# Editing a minibinder against a Christensenella DUF7832 protein

The target was a DUF7832 domain-containing protein from Christensenella.

Target sequence: MAFDKMDWHAVTFPDSIPYENAGTHIGMYLAWLVNNEMIQKEWYDDFSDEFERVKNRDMSGRDMLMECFDETLLEDLMTDEALEFTSDYYDSAYVDDYAQVLSGEDTDSEFAVYLHEDSWENYDKVEAVINTKFEQWKNGQFE

Starting binder sequence: MSRRQRRFRRKVREMVRRIGEHYGLKRADLDPNDPDAVREVMAEIEQMLEEGPPADFGPSERKALYFNLRVLLTRLQELLDELLAEQ

The two are predicted to dock like this:
């Protein structure tokens, strides 16, 4: 079962938007999971080097998504608590929060969500929002 | 027909094909020079938007589907307007 896949987003991309841009928001969520120890232990048998590179900022979450996880954010990646949070948050609000924290509301491109840089500067902004929502969710204050 | 028009029509045809592969259109091989064919694909997309996807789509897949269908519908309307202006 997948929460998200890159090819769901790229179907209507104009030629000017590279395919990998479909994965930037997905990759940042994956990096958040890695950085917060929310990956099921079994995956470390195969990908511990890549997880370490993401933690050290030597590899982006988007690159790991594409190289290790077949461009797919799977339920089976996540620890039980992360899966429960992601089921409540990702489907309802994550992409809106991602879009708002990175660009605000003033772009006139219908593809604006897919134009943000895959950078650790942007990740830090996205991580802050996810952390806030995760703490609200843990405390029973999730909207 | 100008080179811009040929490229646009090729891109719309390709978009219809990709949508058909992902979501199952009855006719995924659009003749982009035929306004009746364009209208038929537009009607099918409008039906999909009204009825929604199969119940087993998760919310994120559903949102992506609606986004892609609305983009394609806009491009098909632009194409139809072009074709009718040539008549």
């Amino acid at each position: 079962m997948a929460f998200d896949k890159m090819d769901w987003h790229a179907v209507t991309f104009p030629d000017s938007i590279p395919y990998e841009n479909a994965g930037t928001h997905i990759g940042m969520y994956l990096a958040w999971l890695v950085n917060n120890e929310m990956i099921q232990k079994e995956w470390y048998d195969d990908f511990s080097d890549e997880f370490e590179r993401v933690k050290n900022r030597d590899m982006s979450g988007r690159d790991m998504l594409m190289e290790c996880f077949d461009e797919t954010l799977l339920e089976d990646l996540m620890t039980d608590e992360a899966l429960e949070f992601t089921s409540d948050y990702y489907d309802s609000a994550y992409v809106d929060d991602y879009a708002q924290v990175l660009s605000g509301e003033d772009t006139d491109s219908e593809f604006a969500v897919y134009l943000h840089e895959d950078s650790w500067e942007n990740y830090d902004k996205v991580e802050a929002v996810i952390n806030t929502k995760f703490e609200q969710w843990k405390n029973g204050q999730f909207e | 027909m100008s080179r811009r028009q040929r490229r646009f029509r090729r891109k719309v045809r390709e978009m219809v094909r990709r949508i058909g592969e992902h979501y199952g259109l009855k006719r995924a091989d659009l003749d982009p020079n035929d306004p009746d064919a364009v209208r038929e694909v537009m009607a099918e997309i409008e039906q999909m938007l009204e009825e929604g996807p199969p119940a087993d789509f998760g919310p994120s897949e559903r949102k992506a589907l609606y986004f892609n269908l609305r983009v394609l519908l806009t491009r098909l309307q632009e194409l139809l307007d072009e074709l009718l202006a040539e008549q």

However plausible, the structures and binding effects described here were all computed, not measured.

## 1. Lys11→Tyr

When edited by Lys11→Tyr in helix 1, the starting binder was predicted to bind much more strongly. Lysine had formed a salt bridge with target Asp15. Tyrosine gave this up, instead resting against target Pro14 and hydrogen-bonding to the backbone of target Thr12.

Elsewhere, binder Arg18 and Ser60 gained hydrogen bonds to the backbones of target Phe13 and Phe3, respectively, and binder Val71 reached target Glu110. An aromatic ring suits the flat face of a proline, so tyrosine may have seated the binder better against this loop. The variant became the parent sequence.

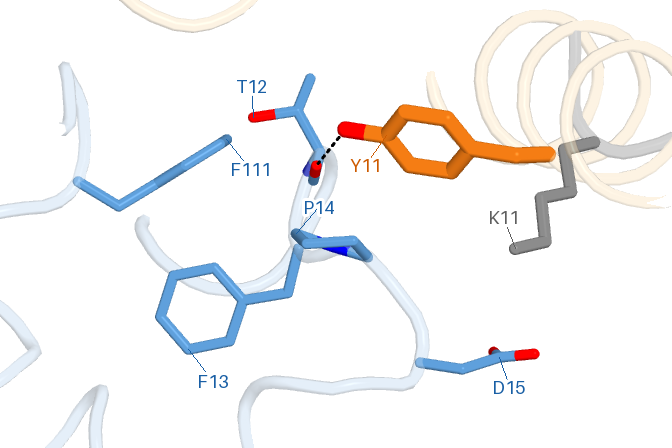
Binder edit Lys11→Tyr, with the old side chain in gray, the new one in orange, and target Thr12, Phe13, Pro14, Asp15 and Phe111 in blue. Throughout, dashed lines are the polar contacts of just the one model drawn; the text follows the consensus of the predictions, so the two can differ.

## 2. Asn68→Leu

Asn68→Leu, in helix 3, made the modelled binding far looser than that of the parent sequence. Asparagine had lain against target Val11 and Thr12, hydrogen-bonding to Thr12 and to the backbone of target Trp8. The variant could not be placed reliably on the target. Leucine is similar in size but has no polar group, which suggested that the amide's hydrogen bonds were important. Asn68 stayed.

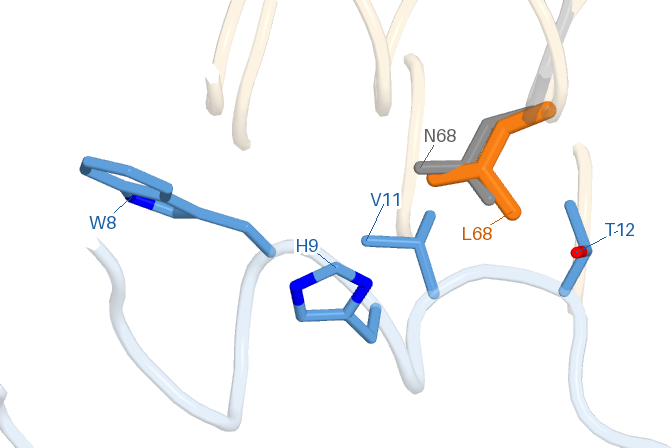
Asn68→Leu, overlaid on the parent's pose, with target Trp8, His9, Val11 and Thr12.

## 3. Ser60→Gln

Predicted binding after Ser60→Gln, in helix 3, was better than that of the parent sequence. Serine had hydrogen-bonded to target Asp91 and the backbone of target Phe3. The longer glutamine bonded instead to the backbone of target Tyr90 and fitted against target Phe3, Asp4, Trp8 and Tyr90. Fuller contact with this largely aromatic patch probably outweighed the loss of serine's bonds. The edit joined Tyr11 in the parent sequence.

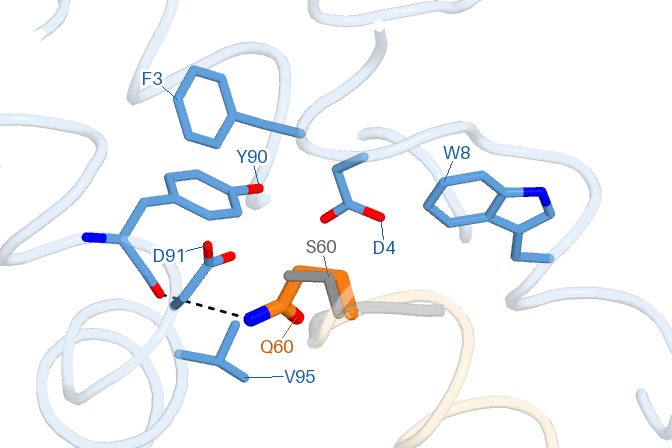
Ser60→Gln among target Phe3, Asp4, Trp8, Tyr90, Asp91 and Val95.

## 4. Leu65→Phe

With Leu65→Phe in helix 3, the binder was expected to bind about as strongly as the parent sequence. Neither side chain made lasting contact with the target. Binder Gln60 lost its hydrogen bond to the backbone of target Tyr90, a hint that this bond contributed little. The edit was not kept.

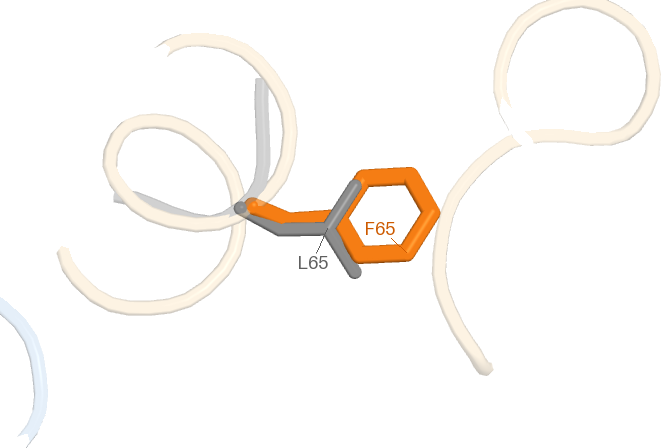
Leu65→Phe, with no target residue near enough to be drawn.

## 5. Tyr23→Gln

Tyr23→Gln, in helix 1, was predicted to give a much looser binder than the parent sequence. Tyrosine had only grazed target Trp8 and Val11, while glutamine held no consistent contact. Binder Arg18 also lost its bond to the backbone of target Phe13. Such light contact hardly explained so large a drop, although the ring may have helped to position neighboring binder residues. Tyr23 was retained.

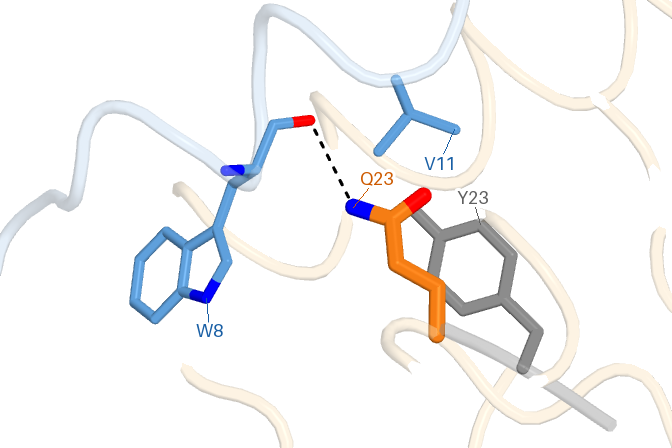
Tyr23→Gln near target Trp8 and Val11.

## 6. His22→Trp

Computed binding after His22→Trp, in helix 1, was far worse than that of the parent sequence. Tryptophan kept histidine's contact with target Val11 and also reached target Trp8. However, binder Arg18 lost its bond to the backbone of target Phe13, and binder Gln60 left target Asp4 while gaining a bond to the backbone of target Asp91. The bulkier ring may have won its extra contact by disturbing the wider fit. His22 stayed.

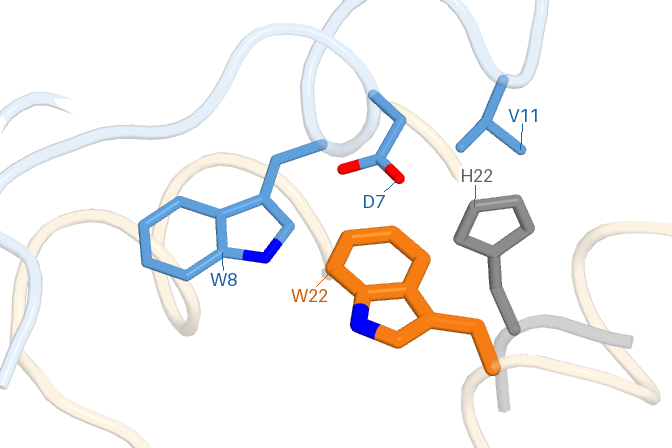
His22→Trp with target Asp7, Trp8 and Val11.

## 7. Glu61→Asp

Once edited by Glu61→Asp in helix 3, the binder was predicted to bind far less strongly than the parent sequence. Glutamate had leaned against target Trp8, and no dependable bound arrangement emerged with aspartate. The edit preserved the charge while removing a methylene group, so negative charge alone was apparently not enough here. It was discarded.

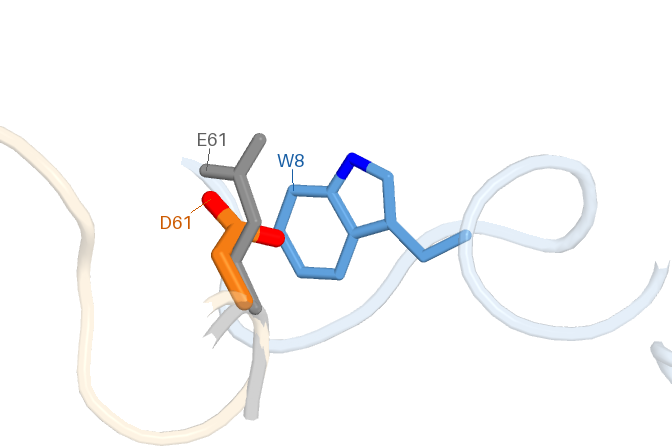
Glu61→Asp, overlaid on the parent's pose, beside target Trp8.

## 8. Val38→Ile

Val38→Ile, in helix 2, left predicted binding neither clearly tighter nor looser than that of the parent sequence. Neither residue engaged the target consistently, and the binder presumably accommodated the extra carbon without altering its interface. The parent sequence kept valine.

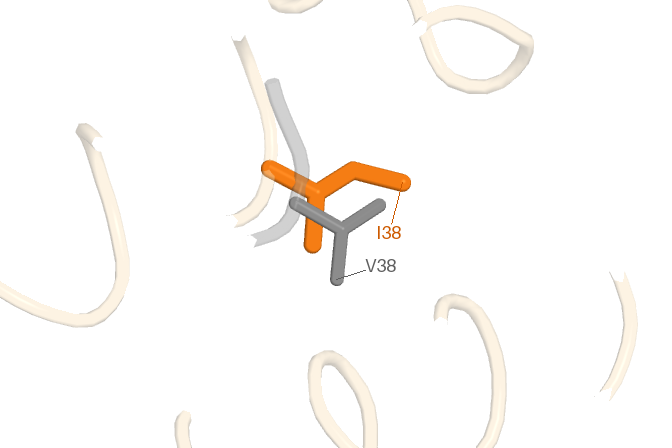
Val38→Ile, with no target residue within drawing range.

## 9. Ile19→Leu

Modelled binding after Ile19→Leu, in helix 1, was worse than that of the parent sequence. Both residues touched target Val11, so the contacts did not explain the difference. Leucine branches one carbon farther from the backbone, a shape that may have fitted less comfortably. The edit was dropped.

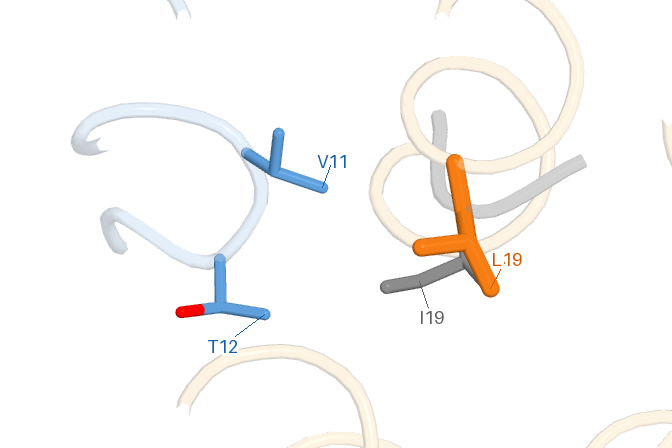
Ile19→Leu beside target Val11 and Thr12.

## 10. Pro59→Ser

Carrying Pro59→Ser in helix 3, the binder was predicted to hold the target about as firmly as the parent sequence did. Serine sat against target Asp91 as proline had, suggesting that this contact did not need proline's rigid ring. The parent sequence was unchanged.

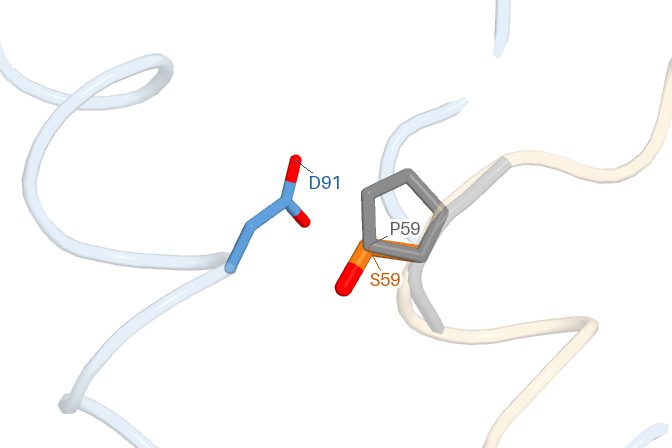
Pro59→Ser next to target Asp91.

## 11. Ile19→Val

Ile19→Val made little difference to the computed binding relative to the parent sequence. The shorter valine only brushed target Val11, where isoleucine had made firmer contact. Valine shares isoleucine's branch next to the backbone, which leucine lacks, so shape may have mattered more than reach. Ile19 remained.

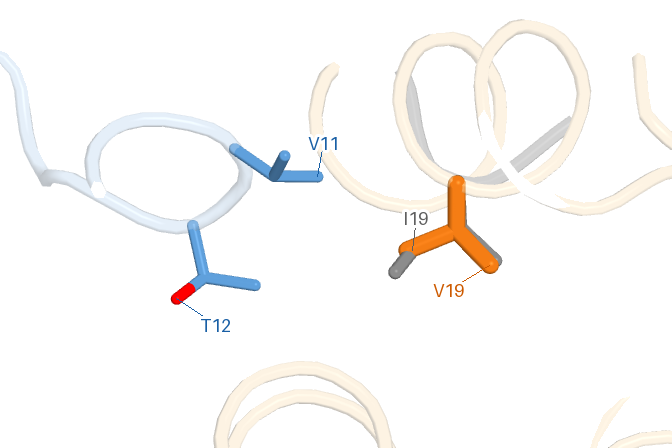
Ile19→Val with target Val11 and Thr12.

## 12. Glu61→Arg

Predicted binding after Glu61→Arg fell far below that of the parent sequence. A longer, positive side chain replaced the glutamate beside target Trp8, and the variant's placement was too uncertain to reveal new contacts. Either size or charge could have been responsible. The edit was rejected.

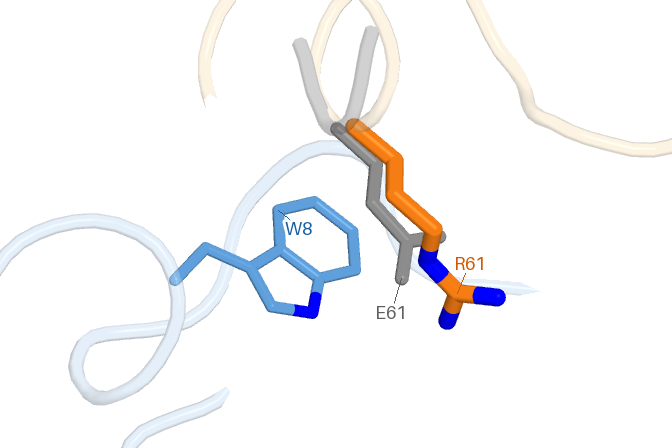
Glu61→Arg, superimposed on the parent's pose, with target Trp8.

## 13. Glu61→Trp

With Glu61→Trp, the binder was expected to bind much less strongly than the parent sequence. Tryptophan still met target Trp8, so the contacts left the loss unexplained. Pairing aromatic rings is often favorable, but this site may have been poorly suited to so bulky a group. Glu61 stayed.

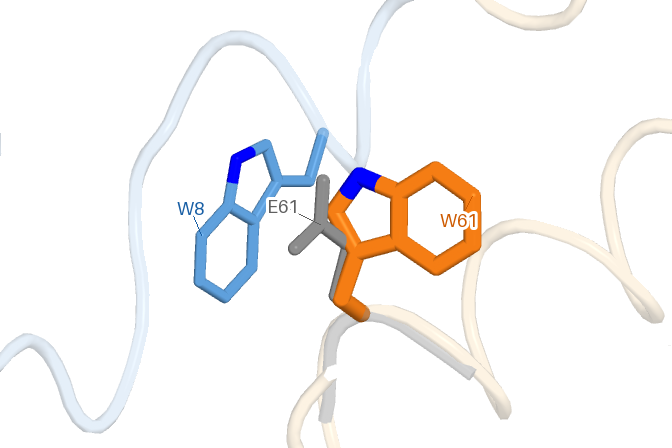
Glu61→Trp beside target Trp8.

## 14. Glu61→Asn

Glu61→Asn was predicted to make a looser binder than the parent sequence. Contact with target Trp8 persisted and offered no explanation. The penalty was milder than with the similarly sized aspartate, so charge alone could not account for the pattern. Glutamate's combination of length and chemistry seemed to suit the site best, and it was retained.

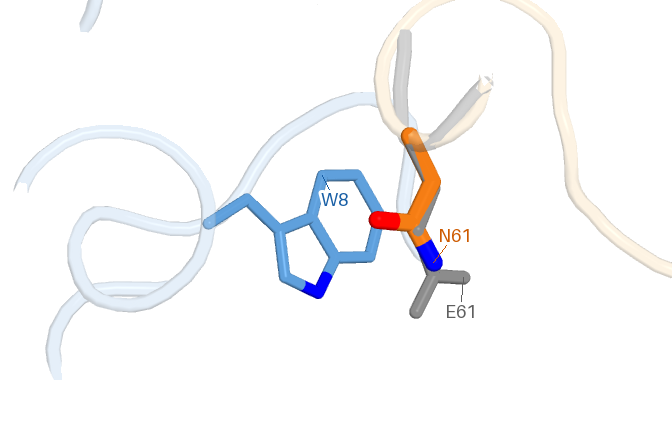
Glu61→Asn next to target Trp8.

## 15. Arg75→Glu

Computed binding after Arg75→Glu, in helix 3, was much worse than that of the parent sequence. Arginine had formed a salt bridge with Glu110 in a target loop, whereas glutamate put a negative charge next to that acid. Binder Gln60 also lost contact with target Asp4. Attraction had probably given way to repulsion, and the edit was discarded.

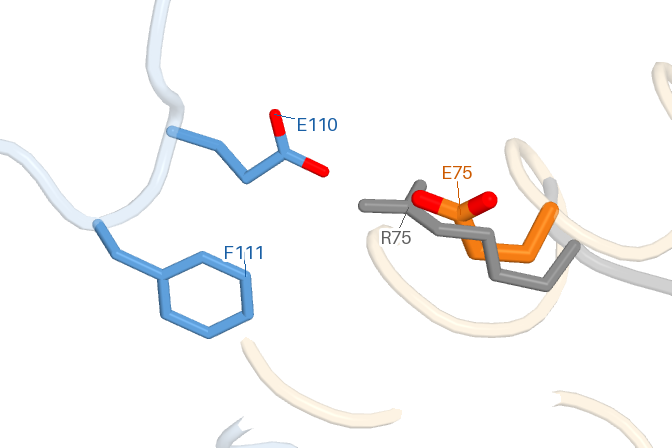
Arg75→Glu with target Glu110 and Phe111.

## 16. Arg75→Leu

When edited by Arg75→Leu, the binder was predicted to bind far more weakly than the parent sequence. Leucine lost the salt bridge to target Glu110 and made no stable contact in its place. Since a neutral residue was also costly, the salt bridge itself appeared valuable, beyond merely avoiding repulsion. Arg75 stayed.

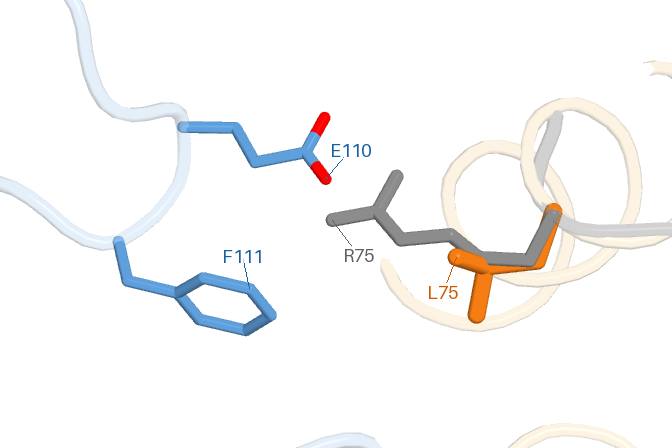
Arg75→Leu near target Glu110 and Phe111.

## 17. Tyr11→Met

Tyr11→Met loosened the modelled binding relative to the parent sequence. Methionine kept neither the contact with target Pro14 nor the bond to the backbone of target Thr12. Binder Arg18 also lost a hydrogen bond to the backbone of target Val11. A flexible hydrophobic chain apparently could not stand in for a ring bearing a hydroxyl, so Tyr11 remained.

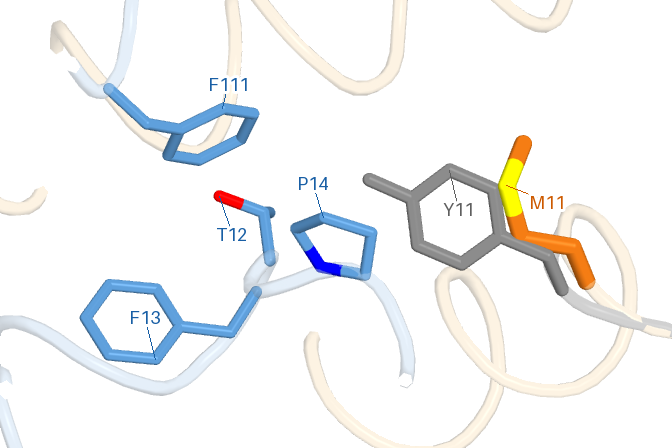
Tyr11→Met with target Thr12, Phe13, Pro14 and Phe111.

## 18. Gln60→Tyr

Predicted binding after Gln60→Tyr was far worse than that of the parent sequence. Tyrosine still touched target Asp4 and Tyr90 and added target His9, Asp91 and Val95. It gave up target Phe3 and Trp8, however, along with the bond to the Tyr90 backbone. Binder Ala64 also parted from target Trp8, suggesting that the large ring propped the helix away from that residue. The edit was dropped.

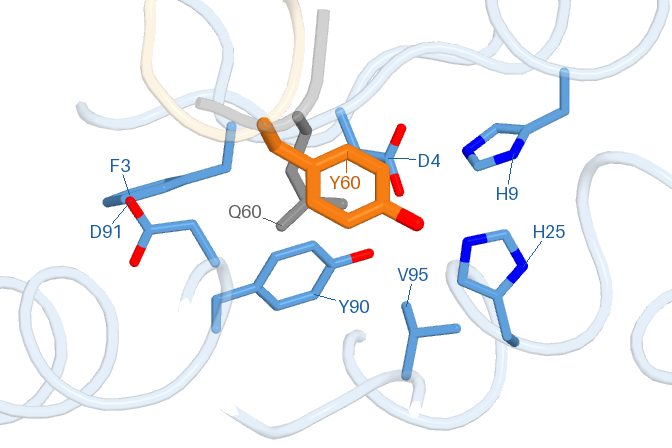
Gln60→Tyr among target Phe3, Asp4, His9, His25, Tyr90, Asp91 and Val95.

## 19. Gln60→Ile

With Gln60→Ile, the binder was expected to bind about as strongly as the parent sequence. Isoleucine lost contact with target Phe3 and the bond to the backbone of target Tyr90, but nestled against target Asp4, Trp8, Tyr90 and Asp91. Like glutamine, and unlike serine or tyrosine, it reached Trp8, so filling this space probably mattered more than hydrogen bonding. The parent sequence kept Gln60.

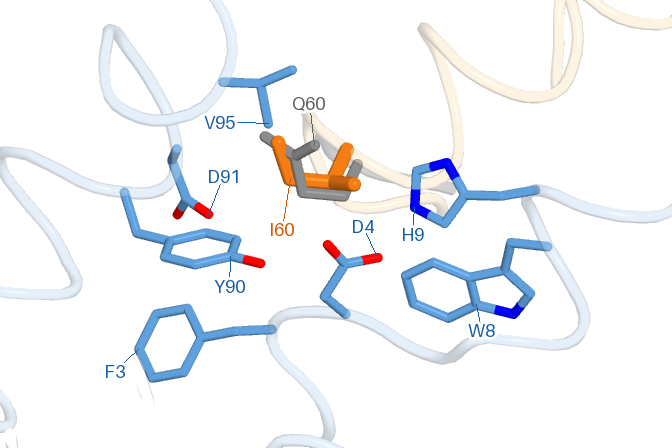
Gln60→Ile among target Phe3, Asp4, Trp8, His9, Tyr90, Asp91 and Val95.

## The final design and what the predictions favored

The best design overall carried Lys11→Tyr and Ser60→Gln, and its predicted binding was far better than that of the starting binder.

Final binder sequence: MSRRQRRFRRYVREMVRRIGEHYGLKRADLDPNDPDAVREVMAEIEQMLEEGPPADFGPQERKALYFNLRVLLTRLQELLDELLAEQ

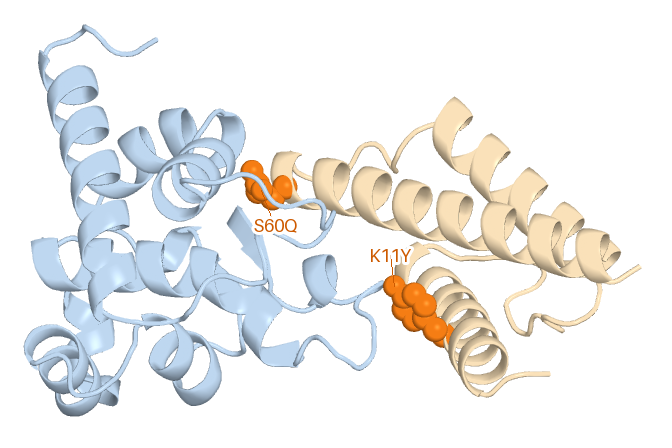
The whole final complex, with the target in pale blue, the binder in pale orange, and the side chains from Lys11→Tyr and Ser60→Gln as orange spheres.

On binder helix 1, the predictions favored a close fit to the target loop from Val11 to Pro14. Binder position 11 did best with tyrosine, which offered both a ring and a hydrogen bond, while binder Arg18 bonded to the same loop's backbone. Isoleucine or valine suited binder position 19, histidine was preferred to tryptophan at 22, and tyrosine to glutamine at 23.

On binder helix 3, they favored a medium-sized glutamine or isoleucine at 60 and glutamate at 61, both against target Trp8. They also favored asparagine's amide at 68, bonding to target Trp8 and Thr12, and arginine's positive charge at 75, opposite target Glu110. Binder Phe67 and Val71 covered the patch around target Phe111 but were never varied, and the edits at binder positions 38, 59 and 65 made little difference.

The predictions argued against larger rings at binder positions 22, 60 and 61, shortening Glu61 or reversing its charge, leucine at 19 or 68, and removing the positive charge at 75.